The target is a type II secretion system F family protein from Vibrio.

Target sequence: MKTTTPQLKNFRWKGVNSSGKKTSGQTLAMSEIEVRERLDAQHIKIKKLKKSSISFLTKLSHRVKGKDITVFTRQISTMLVTGVPLVQALKLVSDNHKKAEMKSILMSVTRAVEAGTPMSKAMRTASNHFDPLYTDLIATGEQSGNLAEVSERVATNREKNEQLRAKMIK

Starting binder: SILMELAQLFLELTNIYAFLQDFGGGLSEEMKKEIRKELKEVKDEIDRVEEKIKKSSEDNKNSKKLLKFAKKMLERVEEELEKN

The predicted pose of the binder on its target:
Amino acid sequence: MKTTTPQLKNFRWKGVNSSGKKTSGQTLAMSEIEVRERLDAQHIKIKKLKKSSISFLTKLSHRVKGKDITVFTRQISTMLVTGVPLVQALKLVSDNHKKAEMKSILMSVTRAVEAGTPMSKAMRTASNHFDPLYTDLIATGEQSGNLAEVSERVATNREKNEQLRAKMIK
Amino acid sequence: SILMELAQLFLELTNIYAFLQDFGGGLSEEMKKEIRKELKEVKDEIDRVEEKIKKSSEDNKNSKKLLKFAKKMLERVEEELEKN
């Protein structure tokens, strides 16, 4: 099976902030649409936007790993179990995420869920880091109304597997 | 809201925990001191939120539950830090 993975891009931009002052910067994102969405949230009116290159080492530091999915799953499941609405939980995690690739993925999932797409489908569309077993389990929880419980079990299983793997590598 | 404040604190604690696990021992004493300072701030915030819950007249069942999760994660972070 051919794997297609969206790649991080650097976007250099110039704009005007809410105070009317000129501002500029660089943003790591998967698409121009994502950059515009993030800058709109900061109340920055874009005047120019250009794609630029980034170093390989910078790209690696922002790549998603399996542990990132595990931490995300634990964060979401605990918030759901304790009554935080799904969209609010997704926004909190995505807004605070430091890895550009993961932030981009979570923004895409959040957008789709806000629009009424089931979270399992949103995850499947957003990234292959949510593998078929993961998204199938989430879908089961959605269909049965047990998303909080199912995501909790997924988080626990992933944590156990990662602990076991860490002991074997020692 | 109280619930969202606790969600933010839980998020911060899980991120610190994951960071400590990645290093597996090798933190400088300077880095450990900085992390302890951050944990003290989180602990103070947890105490402040706990006081809000005690003063609230409403049933805060969900907030009390998340508070327990946050306190448990704080213990895990402190234990992981002392291993380094």

All structures here are computed, and every effect described comes from a prediction of the interface, not from a measurement.

## Variant 1: positions 3, 8 and 21

L3K+Q8D+Q21Y was predicted to be severely damaging, and no reliable complex emerged. In the parent, the starting binder, Leu3 on helix 1 rested against target Val84, while Gln8 and Gln21 only grazed the target. A charged lysine plausibly made a poor partner for valine, though the three swaps could not be separated.

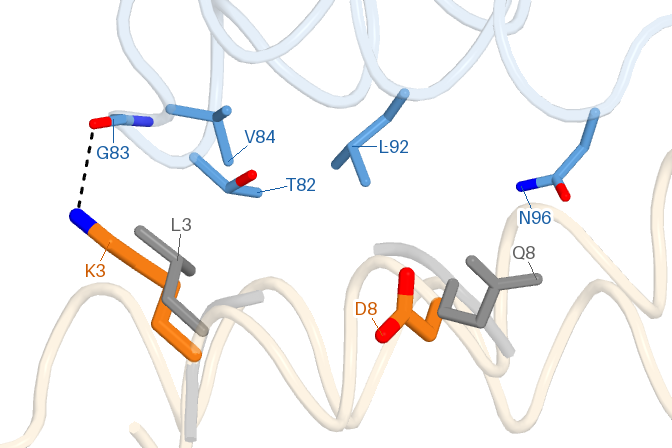
L3K and Q8D near target Val84, Leu92 and Asn96, with old side chains gray, new ones orange and target residues blue. In every panel, a dashed line is a polar contact in that particular model; the text goes by what most predictions agree on, which may be fewer bonds.

## Variant 2: positions 3, 11 and 18

L3M+L11P+A18E ranked far below the parent, with no convincing placement on the target. Binder Leu11 had nestled among target Gln75, Met79, Leu92, Val93 and Asn96. Proline was the likeliest culprit, since it cannot donate the backbone hydrogen bond that a helix needs.

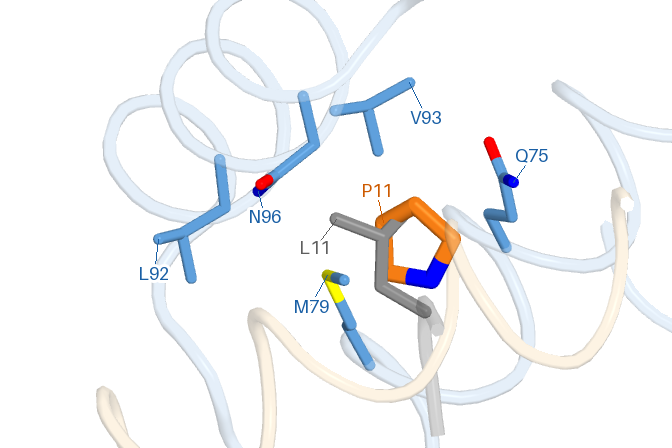
L11P with target Gln75, Met79, Leu92, Val93 and Asn96.

## Variant 3: positions 4, 7 and 66

Predicted affinity was much lower for M4R+A7M+L66T, and its docking was uncertain. Binder Met4 had covered target Val84 and Gln88, Ala7 had sat against Met79, and Leu66 on helix 3 had met Thr82. Added charge, extra bulk or a shortened side chain could each have upset this largely nonpolar fit.

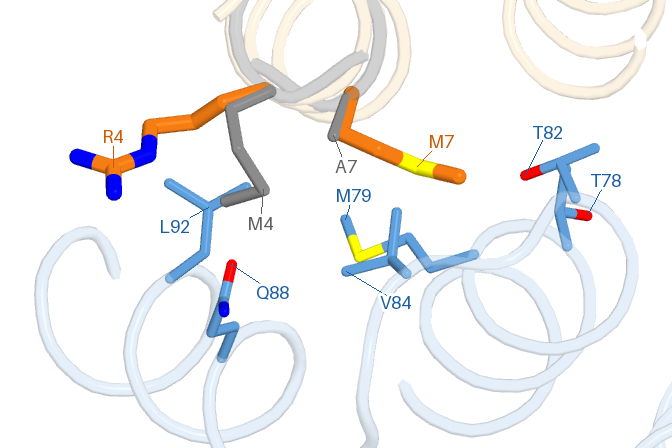
A7M and M4R, overlaid on the parent's pose, near target Met79, Val84, Gln88 and Leu92.

## Variant 4: positions 7, 66 and 69

A7W+L66Q+F69R was predicted to impair binding badly, leaving no trustworthy pose. Tryptophan may have been too large for alanine's place beside target Met79. Helix 3 also traded Leu66 and Phe69 for polar residues, probably less suited to covering the methyl groups of target Thr78 and Thr82.

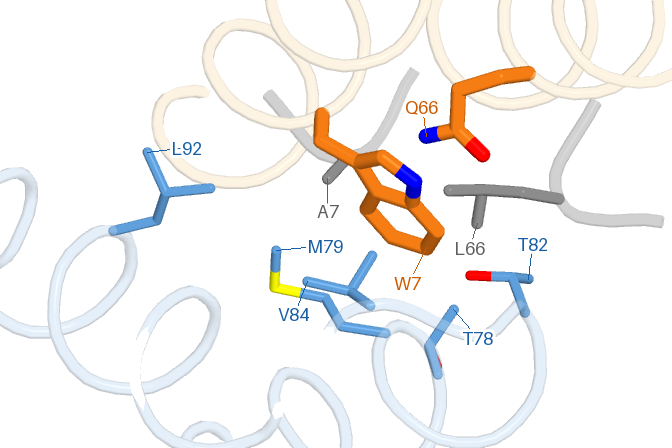
A7W and L66Q near target Thr78, Met79 and Thr82.

## Variant 5: positions 7 and 10

A7G+F10L was predicted to be strongly deleterious and could not be placed with confidence. Both swaps trimmed helix 1, taking away the methyl group against target Met79 and the ring against Thr78. Glycine's flexibility may also have loosened the helix.

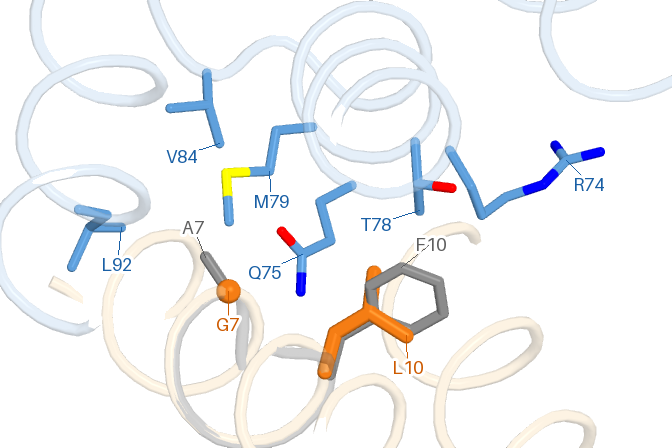
F10L and A7G near target Gln75, Thr78 and Met79.

## Variant 6: positions 4, 18 and 22

M4F+A18E+D22S ranked much lower. Binder Phe4 merely brushed target Gln88 and Leu92, giving up methionine's hold on Val84. Glu18 lay against target Lys67 and Val71, but lacked alanine's backbone hydrogen bond to Lys67 and came close to the like-charged target Asp68. Ser22 lost the salt bridge to Lys67. Poorer packing and less favorable electrostatics may both have contributed.

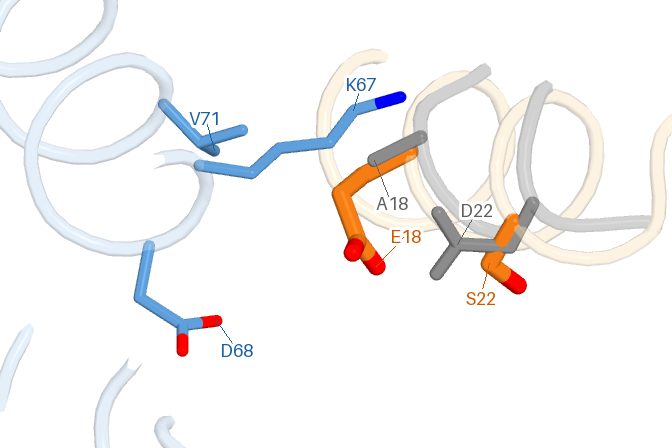
A18E and D22S with target Lys67, Asp68 and Val71.

## Variant 7: positions 22 and 24

D22E+G24P was predicted to be neutral, and the parent was kept. Binder Glu22 dropped the salt bridge to target Lys67, while loop position 24 made no lasting contact as either residue. The bridge therefore appeared dispensable, perhaps because exposed charges are already well served by water.

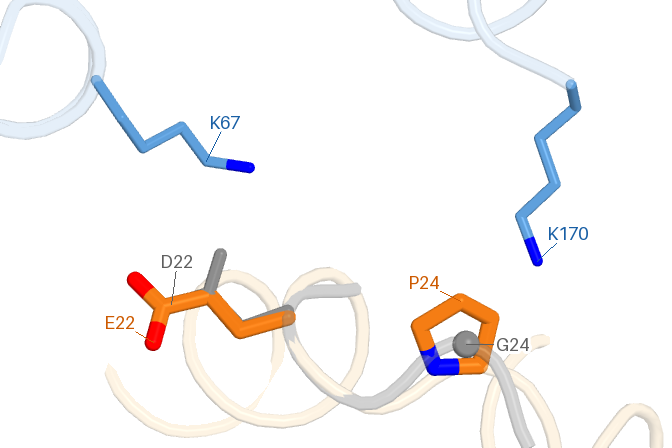
D22E and G24P with target Lys67 and Lys170.

## Variant 8: positions 4, 8 and 66

M4L+Q8N+L66W was predicted to be highly damaging and gave no dependable complex. The first two swaps were chemically mild, although branched leucine might not follow methionine's path over target Val84 and Gln88. Tryptophan was the larger change and may have crowded the spot where binder Leu66 met target Thr82.

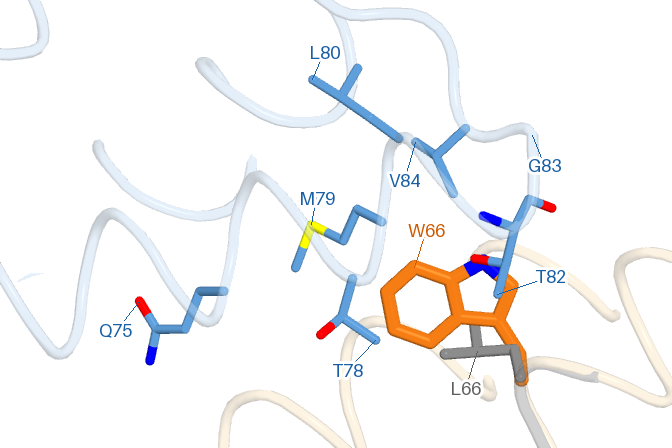
L66W, superimposed on the parent's pose, near target Thr78, Met79 and Thr82.

## Variant 9: positions 11 and 62

Predicted affinity was lower with L11M+N62L. Binder Met11 kept target Leu92, Val93 and Asn96 but let go of Gln75 and Met79, while Leu62 leaned on Thr82 as asparagine had. The loss of Met79 suggested that an unbranched chain fitted this hollow less well, though the second swap may have shared the cost.

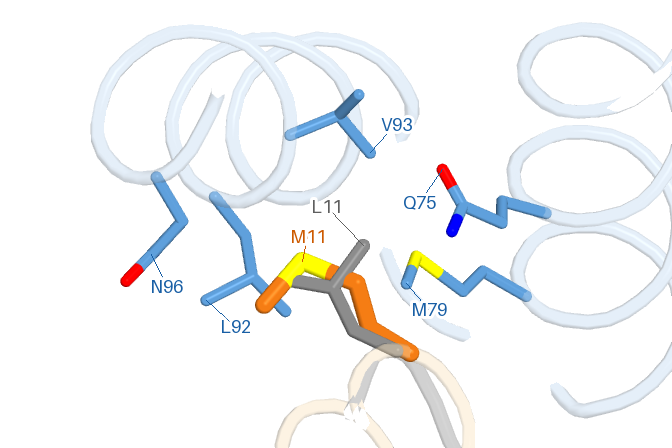
L11M among target Gln75, Met79, Leu92, Val93 and Asn96.

## Variant 10: positions 21 and 66

Q21R+L66F ranked below the parent. Binder Phe66 reached beyond target Thr82 to Thr78 and Met79, but Leu3 came away from Val84. Arg21 only exchanged a glancing touch with target Lys67 for one with Gln163. The ring may have gained its contacts by nudging helix 1 out of place.

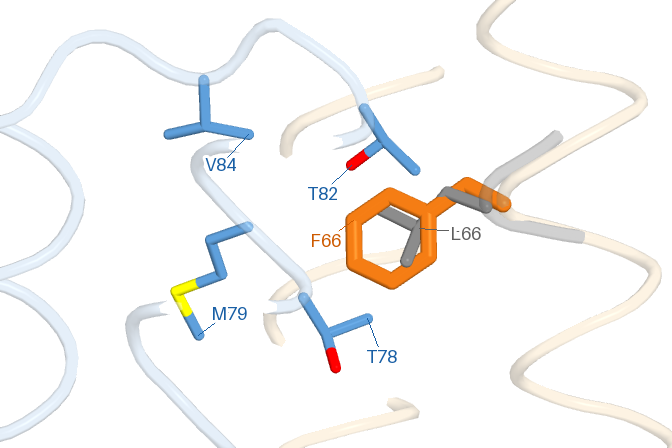
L66F with target Thr78, Met79, Thr82 and Val84.

## Variant 11: positions 7 and 14

A7V+T14S was predicted to impair binding greatly, and its position on the target was unresolved. Valine added a branch where binder Ala7 had met target Met79, possibly too much for the space. Serine kept a hydroxyl like the one Thr14 could offer target Gln75, but lacked the accompanying methyl group.

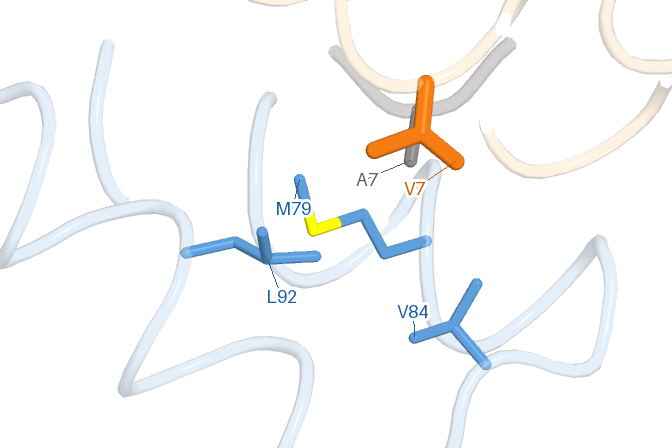
A7V near target Met79, Val84 and Leu92.

## Variant 12: positions 7, 8 and 10

A7V+Q8K+F10N also ranked far lower, with no credible docking. Binder Val7 again replaced the alanine facing target Met79, Lys8 put a charge near Leu92, and Asn10 removed the ring from Thr78. Position 7 looked sensitive, but it had never been changed alone.

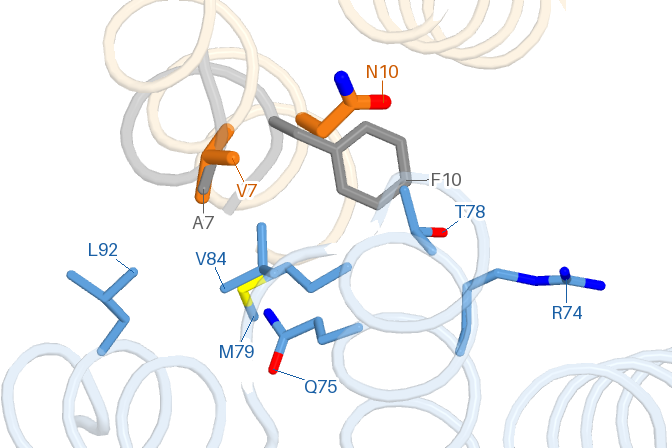
A7V and F10N near target Thr78, Met79 and Leu92.

## Variant 13: positions 8, 11 and 27

Q8L+L11V+L27A was predicted to improve binding and became the new parent. Binder Leu8 settled against target Leu92, which glutamine had only skimmed. The smaller Val11 retained target Met79 and Val93, and Ala27 made no steady contact from its loop.

Elsewhere, binder Met4 reached target Leu92, Asn15 hydrogen-bonded to the backbone of Asn96, and Ala18 met Val71. Better hydrophobic cover of Leu92 and a reseated helix 1 were plausible reasons for the gain, which belonged to the three swaps together.

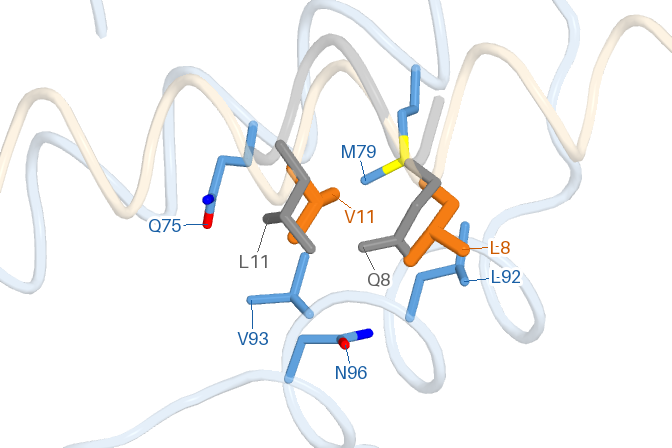
L11V and Q8L with target Met79, Leu92, Val93 and Asn96.

## Variant 14: positions 60 and 63

N60V+S63E was predicted to be beneficial, and both swaps joined the parent. Neither binder position, 60 in a loop or 63 in helix 3, had steady contact with the target before or after, so contacts did not explain the result. Glutamate favors helices more than serine does and may have steadied helix 3.

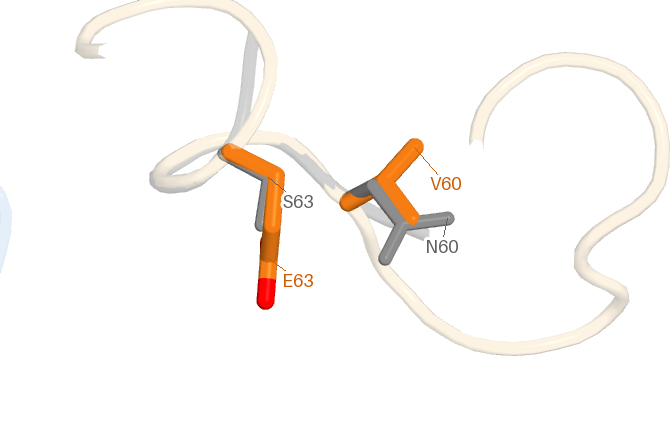
N60V and S63E, with no target residue near enough to be drawn.

## Variant 15: positions 7, 10 and 65

A7G+F10H+K65D was predicted to be deleterious. Binder His10 still lay on target Thr78, but Gly7 hardly reached Met79, and Asp65 largely gave up lysine's contact with Thr82. Binder Met4 also left target Val84, and Thr14 lost its hydrogen bond to Gln75. Hydrogen bonds gained from binder Ala18 and Gln21 to target Lys67 apparently did not compensate.

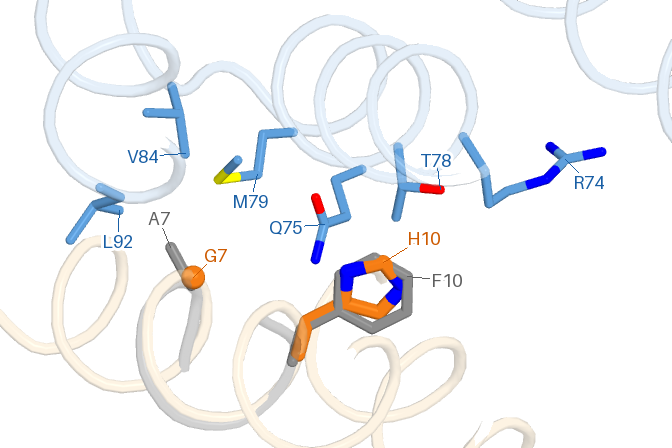
F10H and A7G near target Gln75, Thr78 and Met79.

## Variant 16: positions 11, 18 and 65

Predicted affinity fell sharply with V11I+A18G+K65E. Binder Ile11 touched target Met79, Leu92 and Val93, as the parent's valine did, and Glu65 stayed on Thr82. Only Gly18 clearly lost contact, slipping from target Val71. That small change hardly accounted for the drop, so a weakened helix, crowding or the charge reversal may have contributed.

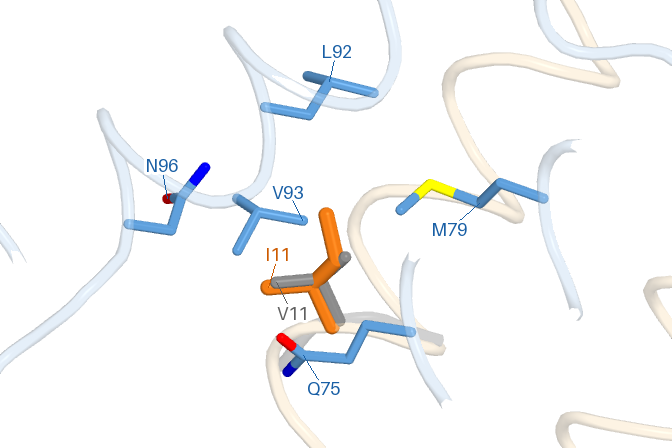
V11I with target Met79, Leu92 and Val93.

## Variant 17: positions 8 and 62

L8T+N62E ranked far beneath the parent. Binder Thr8 scarcely reached target Leu92, consistent with a need for leucine's hydrophobic bulk, while Glu62 kept contact with Thr82 but brought a charge to it. Binder Ala18 and Asp22 regained the starting design's hydrogen bond and salt bridge to target Lys67, again suggesting that this lysine offered little.

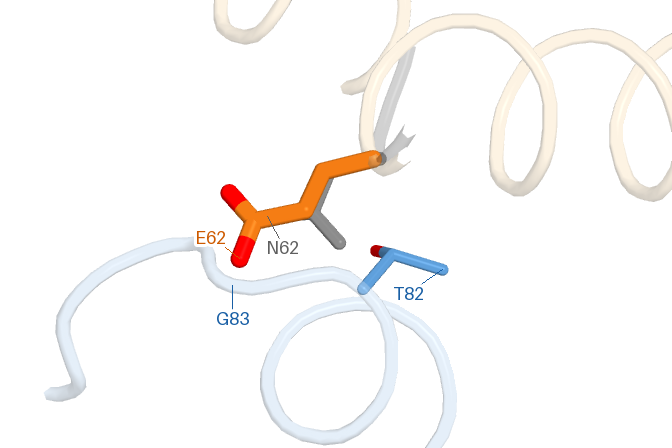
N62E beside target Thr82 and Gly83.

## Variant 18: positions 22 and 69

D22E+F69I was predicted to impair binding, so the parent stayed. Binder Glu22 formed salt bridges with target Lys65 and Lys99, where aspartate had only brushed Lys67 and Lys99. Ile69 kept target Thr78 but lost Thr82. Because D22E had been tolerated in variant 7, on the earlier parent, losing the phenyl ring was the likelier cause.

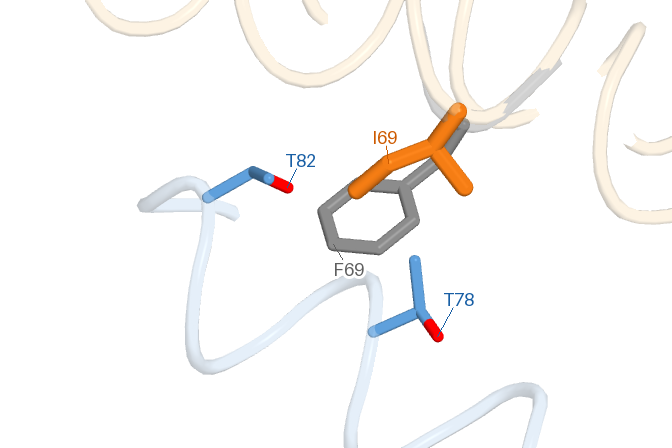
F69I with target Thr78 and Thr82.

## What the target wants

The best design was variant 14, carrying Q8L+L11V+L27A+N60V+S63E. It ranked far above the starting binder and had a confidently predicted interface.

Final binder: SILMELALLFVELTNIYAFLQDFGGGASEEMKKEIRKELKEVKDEIDRVEEKIKKSSEDVKNEKKLLKFAKKMLERVEEELEKN

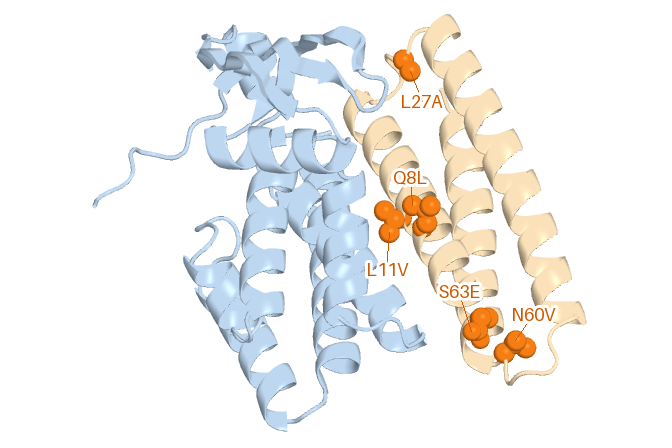
The final complex, with the target pale blue, the binder pale orange and side chains that differ from the start as orange spheres.

The predictions favored a close, mostly hydrophobic fit along binder helix 1: Leu3 and Met4 over target Val84, a small Ala7 against Met79, Leu8 on Leu92, an aromatic Phe10 on Thr78, and a compact Val11 among Met79, Leu92 and Val93. Further along, they favored polar partners, with binder Thr14 and Asn15 hydrogen-bonding to target Gln75 and Asn15 also reaching the backbone of Asn96, followed by Ala18 on Val71. On helix 3, binder Asn62, Lys65, Leu66 and Phe69 gathered around target Thr82, with the ring also spanning Thr78.

Swaps always came in groups, so the warnings about single positions are inferences. The predictions disfavored glycine or proline on the binding face of helix 1, anything larger than alanine at binder position 7, aromatic bulk at 66, acidic residues at 62 and 65, and loss of the phenylalanine at 10 or 69. Salt bridges to the target's lysines were not expected to make up for lost packing.